Engineer: The target is an Hpt domain-containing protein from unclassified Anaerocolumna.

Target sequence: MDEIIVDIYSFRKDAGLDYDTLKELYFIFAEEIIQEKNEINTYLEQNKAEELLPVVHKMKGIASSYRTPVILEIAVGLESKLKNKDFDTLEPVINQLNKAIAQVADAIALYFQN

Starting nanobody, numbered sequentially along the chain: QVQLVESGGGLVQAGGSLRLSCAASESISNFFLLGWFRQAPGPEREFVATILTSSGKTYYRNSVKGRFTISRDNAKNTVYLQMNNMKPEDTAVYYCAALGLYGPDGDIGYFYWGQGTQVTVSS

Folding the sequences together gives this model.
Amino acid sequence: MDEIIVDIYSFRKDAGLDYDTLKELYFIFAEEIIQEKNEINTYLEQNKAEELLPVVHKMKGIASSYRTPVILEIAVGLESKLKNKDFDTLEPVINQLNKAIAQVADAIALYFQN
Amino acid sequence: QVQLVESGGGLVQAGGSLRLSCAASESISNFFLLGWFRQAPGPEREFVATILTSSGKTYYRNSVKGRFTISRDNAKNTVYLQMNNMKPEDTAVYYCAALGLYGPDGDIGYFYWGQGTQVTVSS
């Protein structure tokens, strides 16, 4: 069974948005989630793991609102590690997150390529 | 739980101006974006203007760019839409909307809507 990468149909039905509006919102989402990814990677490079929690919390909210379960699941797990100060195990999870964000960005671009 | 309350709608002649306000029941920094959407006759809402809460970056539908301005007052948890040089095609129900920044969603997304305010532009 295929994993749902981003559920654009559910978002469109719930919000009642036309195609061009939906496209604009999802391109805004993609831009912002990539910026959040870059911020996370920067904090990790600077050994500022304690600064990650607000960024990951924000990313979790955005992923939920835009119906991106693959990002949401990873962000929930990452948030849990950060709340427990489990900083030694962050890198593999952040690598998964980076991959999931790339998958979502590709899916958004493909959906709106017409 | 989250409440968005619009005000400022009404009747205006073409070329006129209106200002819409939207008061949020909680801090607007808790959302990813805030904005104004509108619904003319038909089933779907269209984007008018949005503002990102973290950066303050704004986005506008092309047909309103240069005529409409979105702004916010974080202290009052309020977002505004200044509408100038209004045209009959701007006639619609205008909705304030907020898109969530946090929290899991069971069966319902975090897209919060106000009740809507009618804006009518007469020629």

Analyst: All structures and outcomes here are computed from models of the binding interface, rather than measured.

Engineer: The first candidate changes the nanobody's Thr50 to Lys in CDR2, with Leu99 to Arg and Tyr102 to Phe in CDR3. What happens?

Analyst: This is expected to hurt badly, so the starting nanobody remains the working design. Originally, Thr50 grazes the target's Ile28, Leu99 rests against its Ser65 and Tyr66, and Tyr102 against its His57. The candidate has no reliable pose, but two long, charged side chains may be hard to fit beside those uncharged residues.

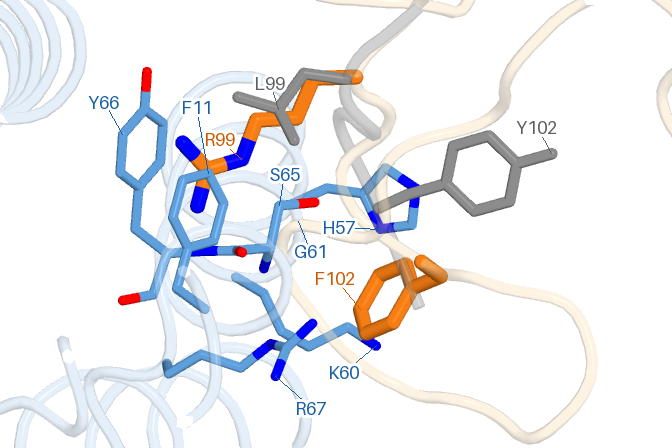
Leu99 to Arg and Tyr102 to Phe are overlaid on the earlier pose near target Ser65, Tyr66 and His57, with old side chains gray, new ones orange and target residues blue. Only one of the repeated predictions is pictured each time, with dashes for its possible hydrogen bonds; the description keeps to bonds found in a majority of the models.

Engineer: What about Phe32 to Lys in CDR1, Ser54 to Glu in CDR2 and Gly109 to Gln in CDR3?

Analyst: Together they are expected to hurt, and are dropped. Phe32 lies against the target's Glu32, Ile62 and Tyr66, Ser54 hydrogen-bonds to its Lys58, and Gly109 brushes its Arg67. The new charges look complementary to that glutamate and lysine, yet no trustworthy pose emerges to show either pairing.

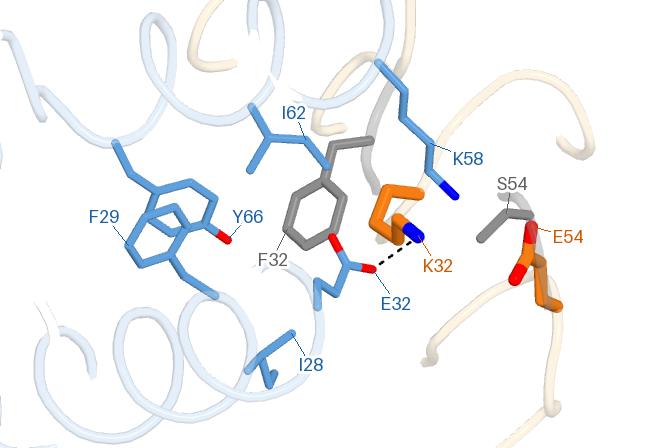
Phe32 to Lys and Ser54 to Glu appear with target Glu32, Lys58, Ile62 and Tyr66.

Engineer: And Leu101 to Arg, Tyr102 to Phe and Phe111 to Arg, all in CDR3?

Analyst: These are expected to hurt, and none is kept. Leu101 contacts the target's Lys58 and Ile62, while Phe111 covers its Phe11, Ala15 and Leu25. The new pose is uncertain, but arginine plausibly suits neither a greasy patch nor a neighbouring lysine.

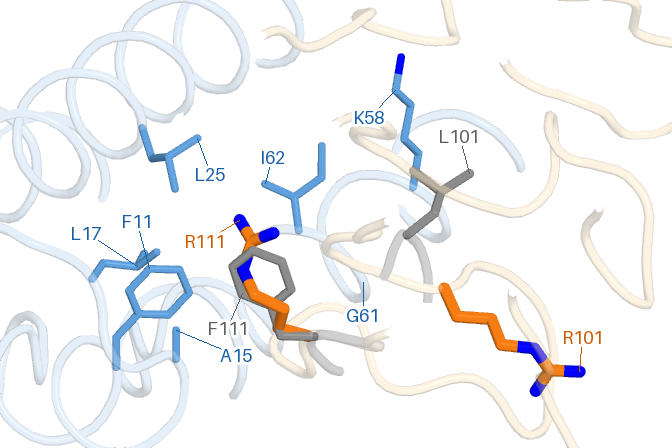
Phe111 to Arg and Leu101 to Arg are overlaid on the earlier pose by target Phe11, Leu25, Lys58 and Ile62.

Engineer: Suppose we change Tyr102 to Leu and Gly109 to Arg.

Analyst: Little difference is expected, so the working design stays. Leucine only skims the target's His57, where tyrosine packed, and arginine grazes its Ser65 instead of Arg67. The binder's Leu99 also loses Ser65. These contacts seem dispensable here.

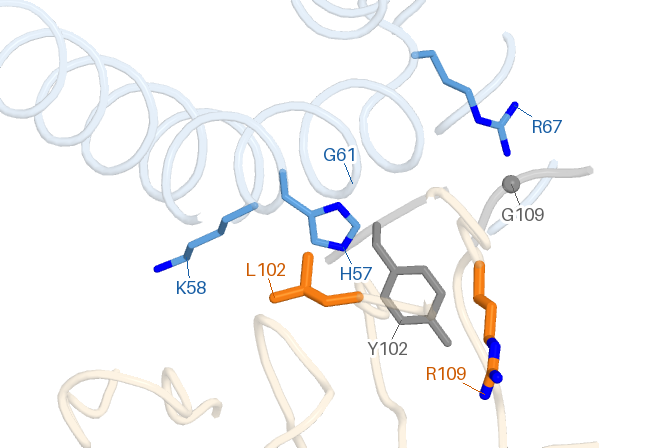
Tyr102 to Leu and Gly109 to Arg are shown near target His57, Lys58 and Arg67.

Engineer: How about Asp107 to Tyr and Tyr110 to Glu, in CDR3?

Analyst: The pair is expected to help, and joins the working design. Asp107 had no stable contact, whereas tyrosine lies on the target's Gly61 and hydrogen-bonds to its Ser65. Glycine leaves helix surface open for a ring, which may explain the gain, although position 110 changes too, losing a faint Ser65 contact. Elsewhere, the binder's Phe111 gains Leu17, Phe37 loses Leu25, and Gly100 loses its bond to Ser65.

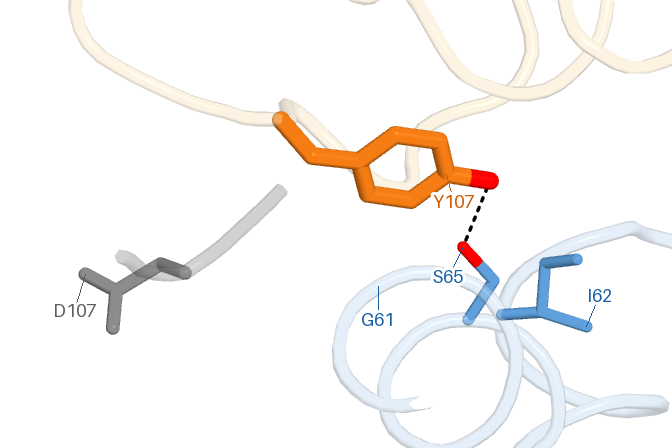
Asp107 to Tyr is shown by target Gly61 and Ser65, with the old binder overlaid on the new pose.

Engineer: What follows from Gly106 to Glu, Tyr107 to Trp and Gly109 to Leu?

Analyst: They are expected to hurt, so we keep the working design. Position 106 makes no lasting contact either way, and Leu109 presses more closely on the target's Ser65 and Arg67. Tryptophan still covers its Gly61 but loses the Ser65 hydrogen bond, hinting that tyrosine's hydroxyl is useful.

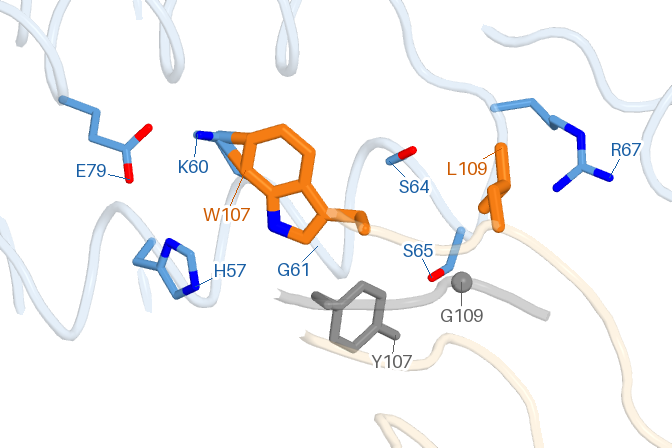
Tyr107 to Trp and Gly109 to Leu appear beside target Gly61, Ser65 and Arg67.

Engineer: Take Asn30 to Ser and Phe32 to Leu in CDR1, with Pro104 to Ser in CDR3.

Analyst: This set is expected to help, and all three carry forward. The contacts don't explain why: Leu32 keeps the target's Ile62 but loses its Glu32 and Tyr66, while positions 30 and 104 have no steady contact before or after. Replacing proline might relax the loop, but that is conjecture.

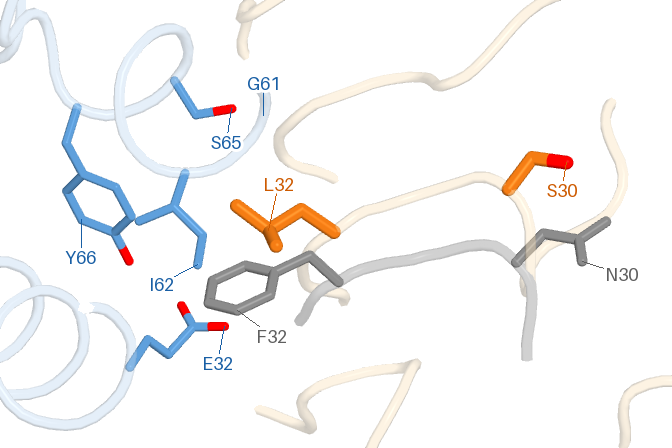
Phe32 to Leu and Asn30 to Ser are drawn with target Glu32, Ile62 and Tyr66.

Engineer: What of Leu52 to Phe and Tyr59 to Phe in CDR2, plus Gly100 to Leu in CDR3?

Analyst: Those are expected to hurt greatly, and are discarded. Phe52 keeps the target's Ile28 and Glu32, and position 100 still only brushes its Ser65. Phe59 retains Ile28 and reaches Glu24, but lacks the hydroxyl that bonded to Glu31. The pose moves, costing the binder's Leu33, Phe37 and Phe47 a contact each, though Tyr107 gains a backbone bond with Ser64. Added bulk and the missing hydroxyl could both contribute.

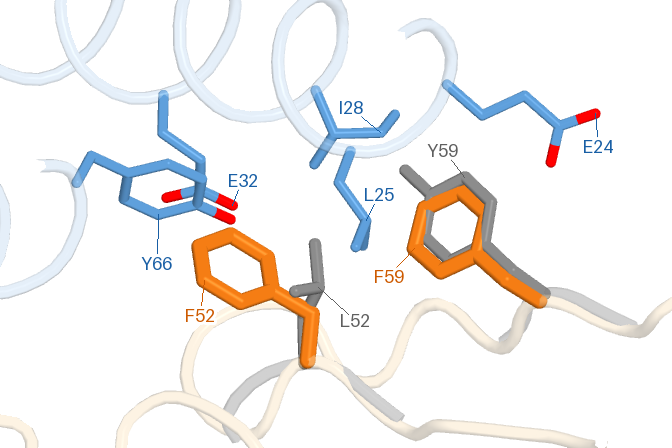
Tyr59 to Phe and Leu52 to Phe appear near target Glu24, Ile28 and Glu32, with the old binder overlaid on the new pose.

Engineer: And Tyr102 to Trp with Tyr107 to Pro?

Analyst: Expect these to hurt severely; neither is kept. Tryptophan moves from the target's His57 to its Lys58 and Gly61, and the binder's Leu33 loses Ile28. Tyr107 was covering the target's Gly61, Ser64 and Ser65, hydrogen-bonding to Ser65 and the Gly61 backbone. Proline merely grazes Ser64, so losing that network is a likely cause.

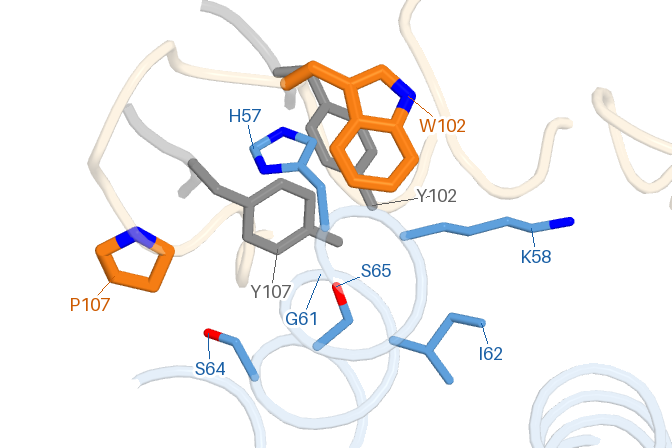
Tyr107 to Pro and Tyr102 to Trp are shown with target His57, Gly61, Ser64 and Ser65.

Engineer: What if Tyr107 to Pro comes with Leu99 to Val and Gly109 to Ile?

Analyst: That is also expected to hurt badly, leaving the working design unchanged. Proline again forfeits the tyrosine's bonds. Leu99 was reaching the target's Phe11, Ser65 and Tyr66, while valine, probably too short, holds none. Ile109 makes only glancing contact, as glycine did. A new bond from the binder's Glu44 to the target's Asp18 backbone doesn't compensate.

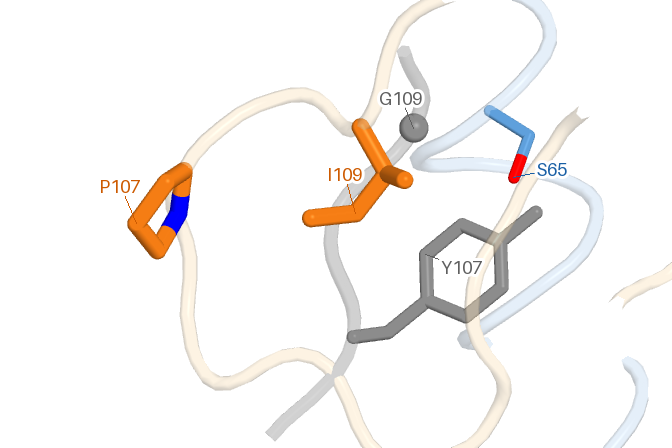
Tyr107 to Pro and Gly109 to Ile appear by target Ser65, with the old binder overlaid on the new pose.

Engineer: How do Leu52 to Met and Tyr59 to Met fare?

Analyst: They are expected to hurt, and are set aside. Met52 keeps leucine's partners. Met59 spreads over the target's Thr21, Glu24, Leu25 and Ile28 but cannot replace the Glu31 hydrogen bond. The binder's Tyr102 gains Lys58, while Leu33 loses Ile28. Broader packing apparently doesn't make up for those losses.

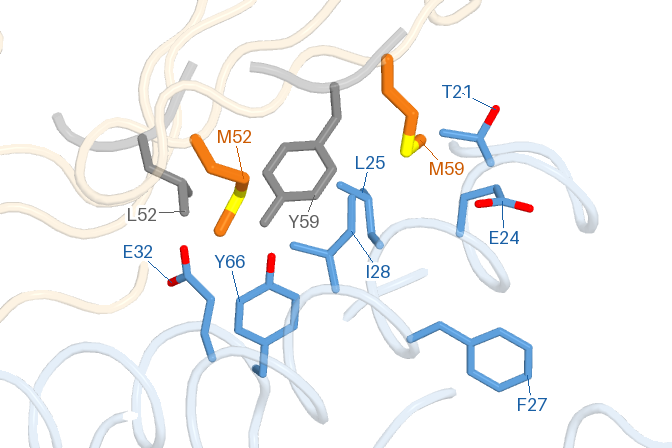
Tyr59 to Met and Leu52 to Met are drawn among target Thr21, Glu24, Leu25 and Ile28.

Engineer: Consider Leu33 to Arg in CDR1, Tyr59 to Ile and Gly109 to Ser.

Analyst: The combination is expected to hurt greatly, and is dropped. Leu33 and Tyr59 both lean on the target's Ile28, whereas Gly109 makes only light contacts. No dependable pose results, but putting a charge beside Ile28 while removing the Glu31 bond could disrupt this patch.

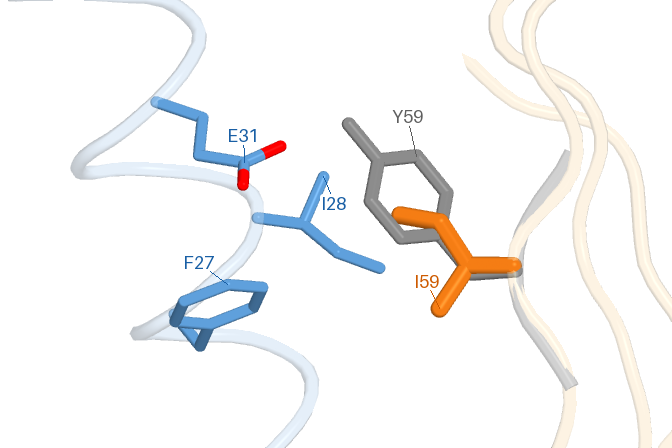
Tyr59 to Ile is overlaid on the earlier pose near target Ile28 and Glu31.

Engineer: What about Leu32 to Phe, Leu52 to Val and Leu101 to Tyr?

Analyst: These are expected to help, and enter the working design. Leu32 touched only the target's Ile62, while the restored phenylalanine also spans its Ile28, Phe29, Glu32 and Tyr66. Val52 eases away from Ile28 and Glu32, perhaps making room for that ring. Position 101, previously out of contact, now brushes Gly61 and Ser65. The binder's Gly100 and Tyr102 gain backbone bonds to Ser65 and His57, and Tyr102 meets Lys58, though Tyr107 leaves Gly61. No single mutation can claim the gain.

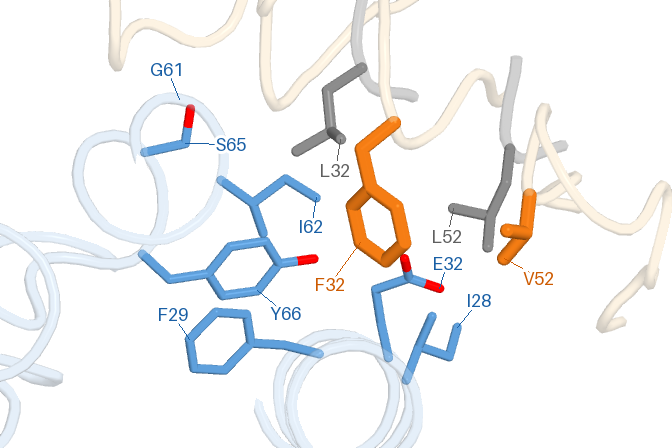
Leu32 to Phe and Leu52 to Val appear with target Ile28, Phe29, Glu32, Ile62 and Tyr66.

Engineer: And Tyr59 to Arg, Gly100 to Ala and Tyr102 to Trp?

Analyst: They are expected to hurt, so the working design stands. Arg59 keeps the target's Ile28 and forms salt bridges with its Glu24 and Glu31. However, positions 100 and 102 lose their backbone bonds, although tryptophan rests on His57. The binder's Tyr101 gains Lys58 and Ile62, but Phe32, Leu99 and Phe111 each lose a hydrophobic partner. These losses may outweigh exposed salt bridges.

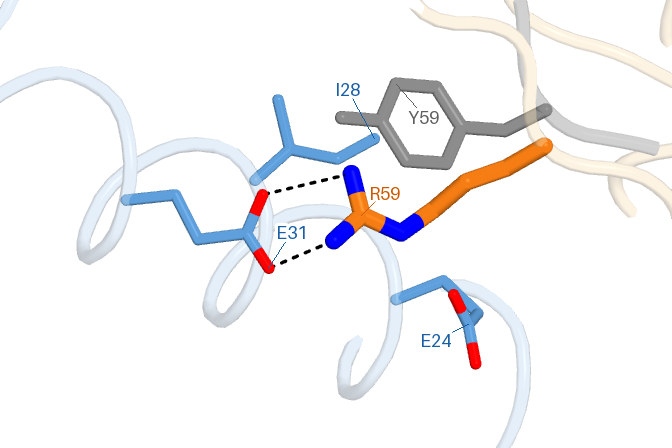
Tyr59 to Arg is shown with target Glu24, Ile28 and Glu31.

Engineer: What do Ser55 to Thr in CDR2 and Ile108 to Asn in CDR3 do?

Analyst: They are expected to be roughly neutral, and aren't adopted. Position 55 stays out of steady contact, and Asn108 only skims the target's Ser64, where isoleucine packed. The binder's Phe111 trades Leu17 for Asp14, and Leu99 loses Ser65. Position 108 seems not to need a hydrophobic side chain.

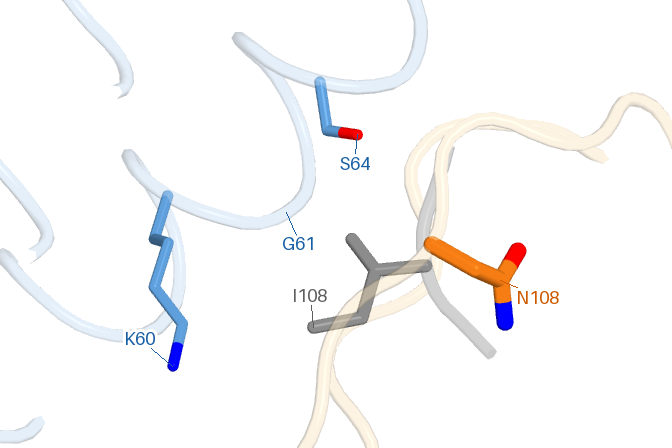
Ile108 to Asn appears near target Lys60, Gly61 and Ser64.

Engineer: How about Phe32 to Tyr, Val52 to Leu and Ser104 to Asp?

Analyst: No real change is expected, so the working design is retained. Tyr32 hydrogen-bonds to the target's Tyr66 but gives up its Ile28, Phe29 and Glu32. Leu52 settles against Ile28 and Glu32, and position 104 loses a faint His57 contact. The binder's Tyr107 regains packing and its Ser65 bond, while Gly100 loses its own, and Leu33 and Phe37 each shed a contact. The trades appear to cancel.

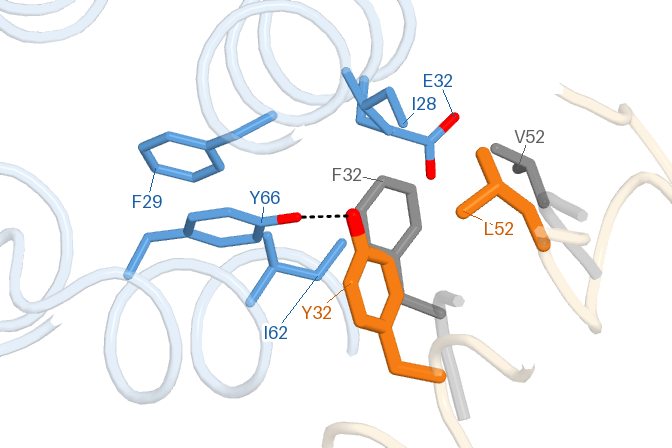
Phe32 to Tyr and Val52 to Leu are drawn with target Ile28, Phe29, Glu32 and Tyr66.

Engineer: Which design comes out best overall?

Analyst: The one carrying Asn30 to Ser, Leu52 to Val, Leu101 to Tyr, Pro104 to Ser, Asp107 to Tyr and Tyr110 to Glu. It is predicted to be far better than the start, with moderate confidence in its interface.

Its sequence: QVQLVESGGGLVQAGGSLRLSCAASESISSFFLLGWFRQAPGPEREFVATIVTSSGKTYYRNSVKGRFTISRDNAKNTVYLQMNNMKPEDTAVYYCAALGYYGSDGYIGEFYWGQGTQVTVSS

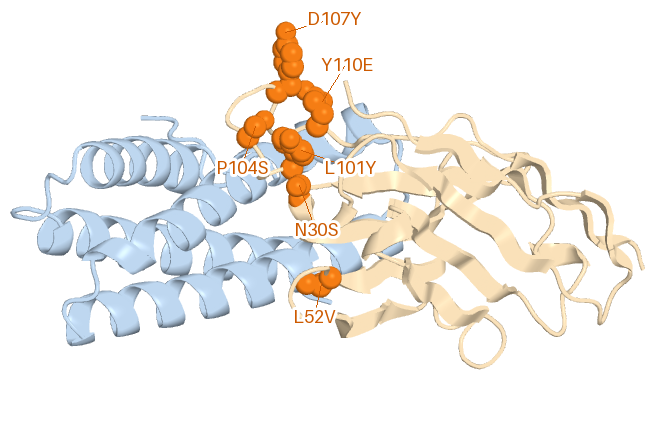
The final complex shows the target in pale blue, the binder in pale orange and side chains differing from the start as orange spheres.

Engineer: So what does this target want from a binder?

Analyst: The predictions favor hydrophobic cover for its helices: the binder's Phe32 and Leu33 around Ile28, Leu99 against Phe11 and Tyr66, and Phe37, Phe111 and Trp113 around Leu17. Polar links accompany these, from the binder's Tyr59 and Lys57 to Glu31, Glu44 to Arg12, Ser54 to Lys58, and Asp105 to Lys60 and Lys83. Backbone bonds come from the binder's Arg45, Phe47, Gly100, Tyr102 and Gly109.

They also favor tyrosine at binder position 107, although its contacts fade in the final model. They disfavor candidates with proline there, valine at 99, a replacement for Tyr59, or positive charges at 32, 33, 99 or 111. Because mutations come in groups, these preferences remain inferences.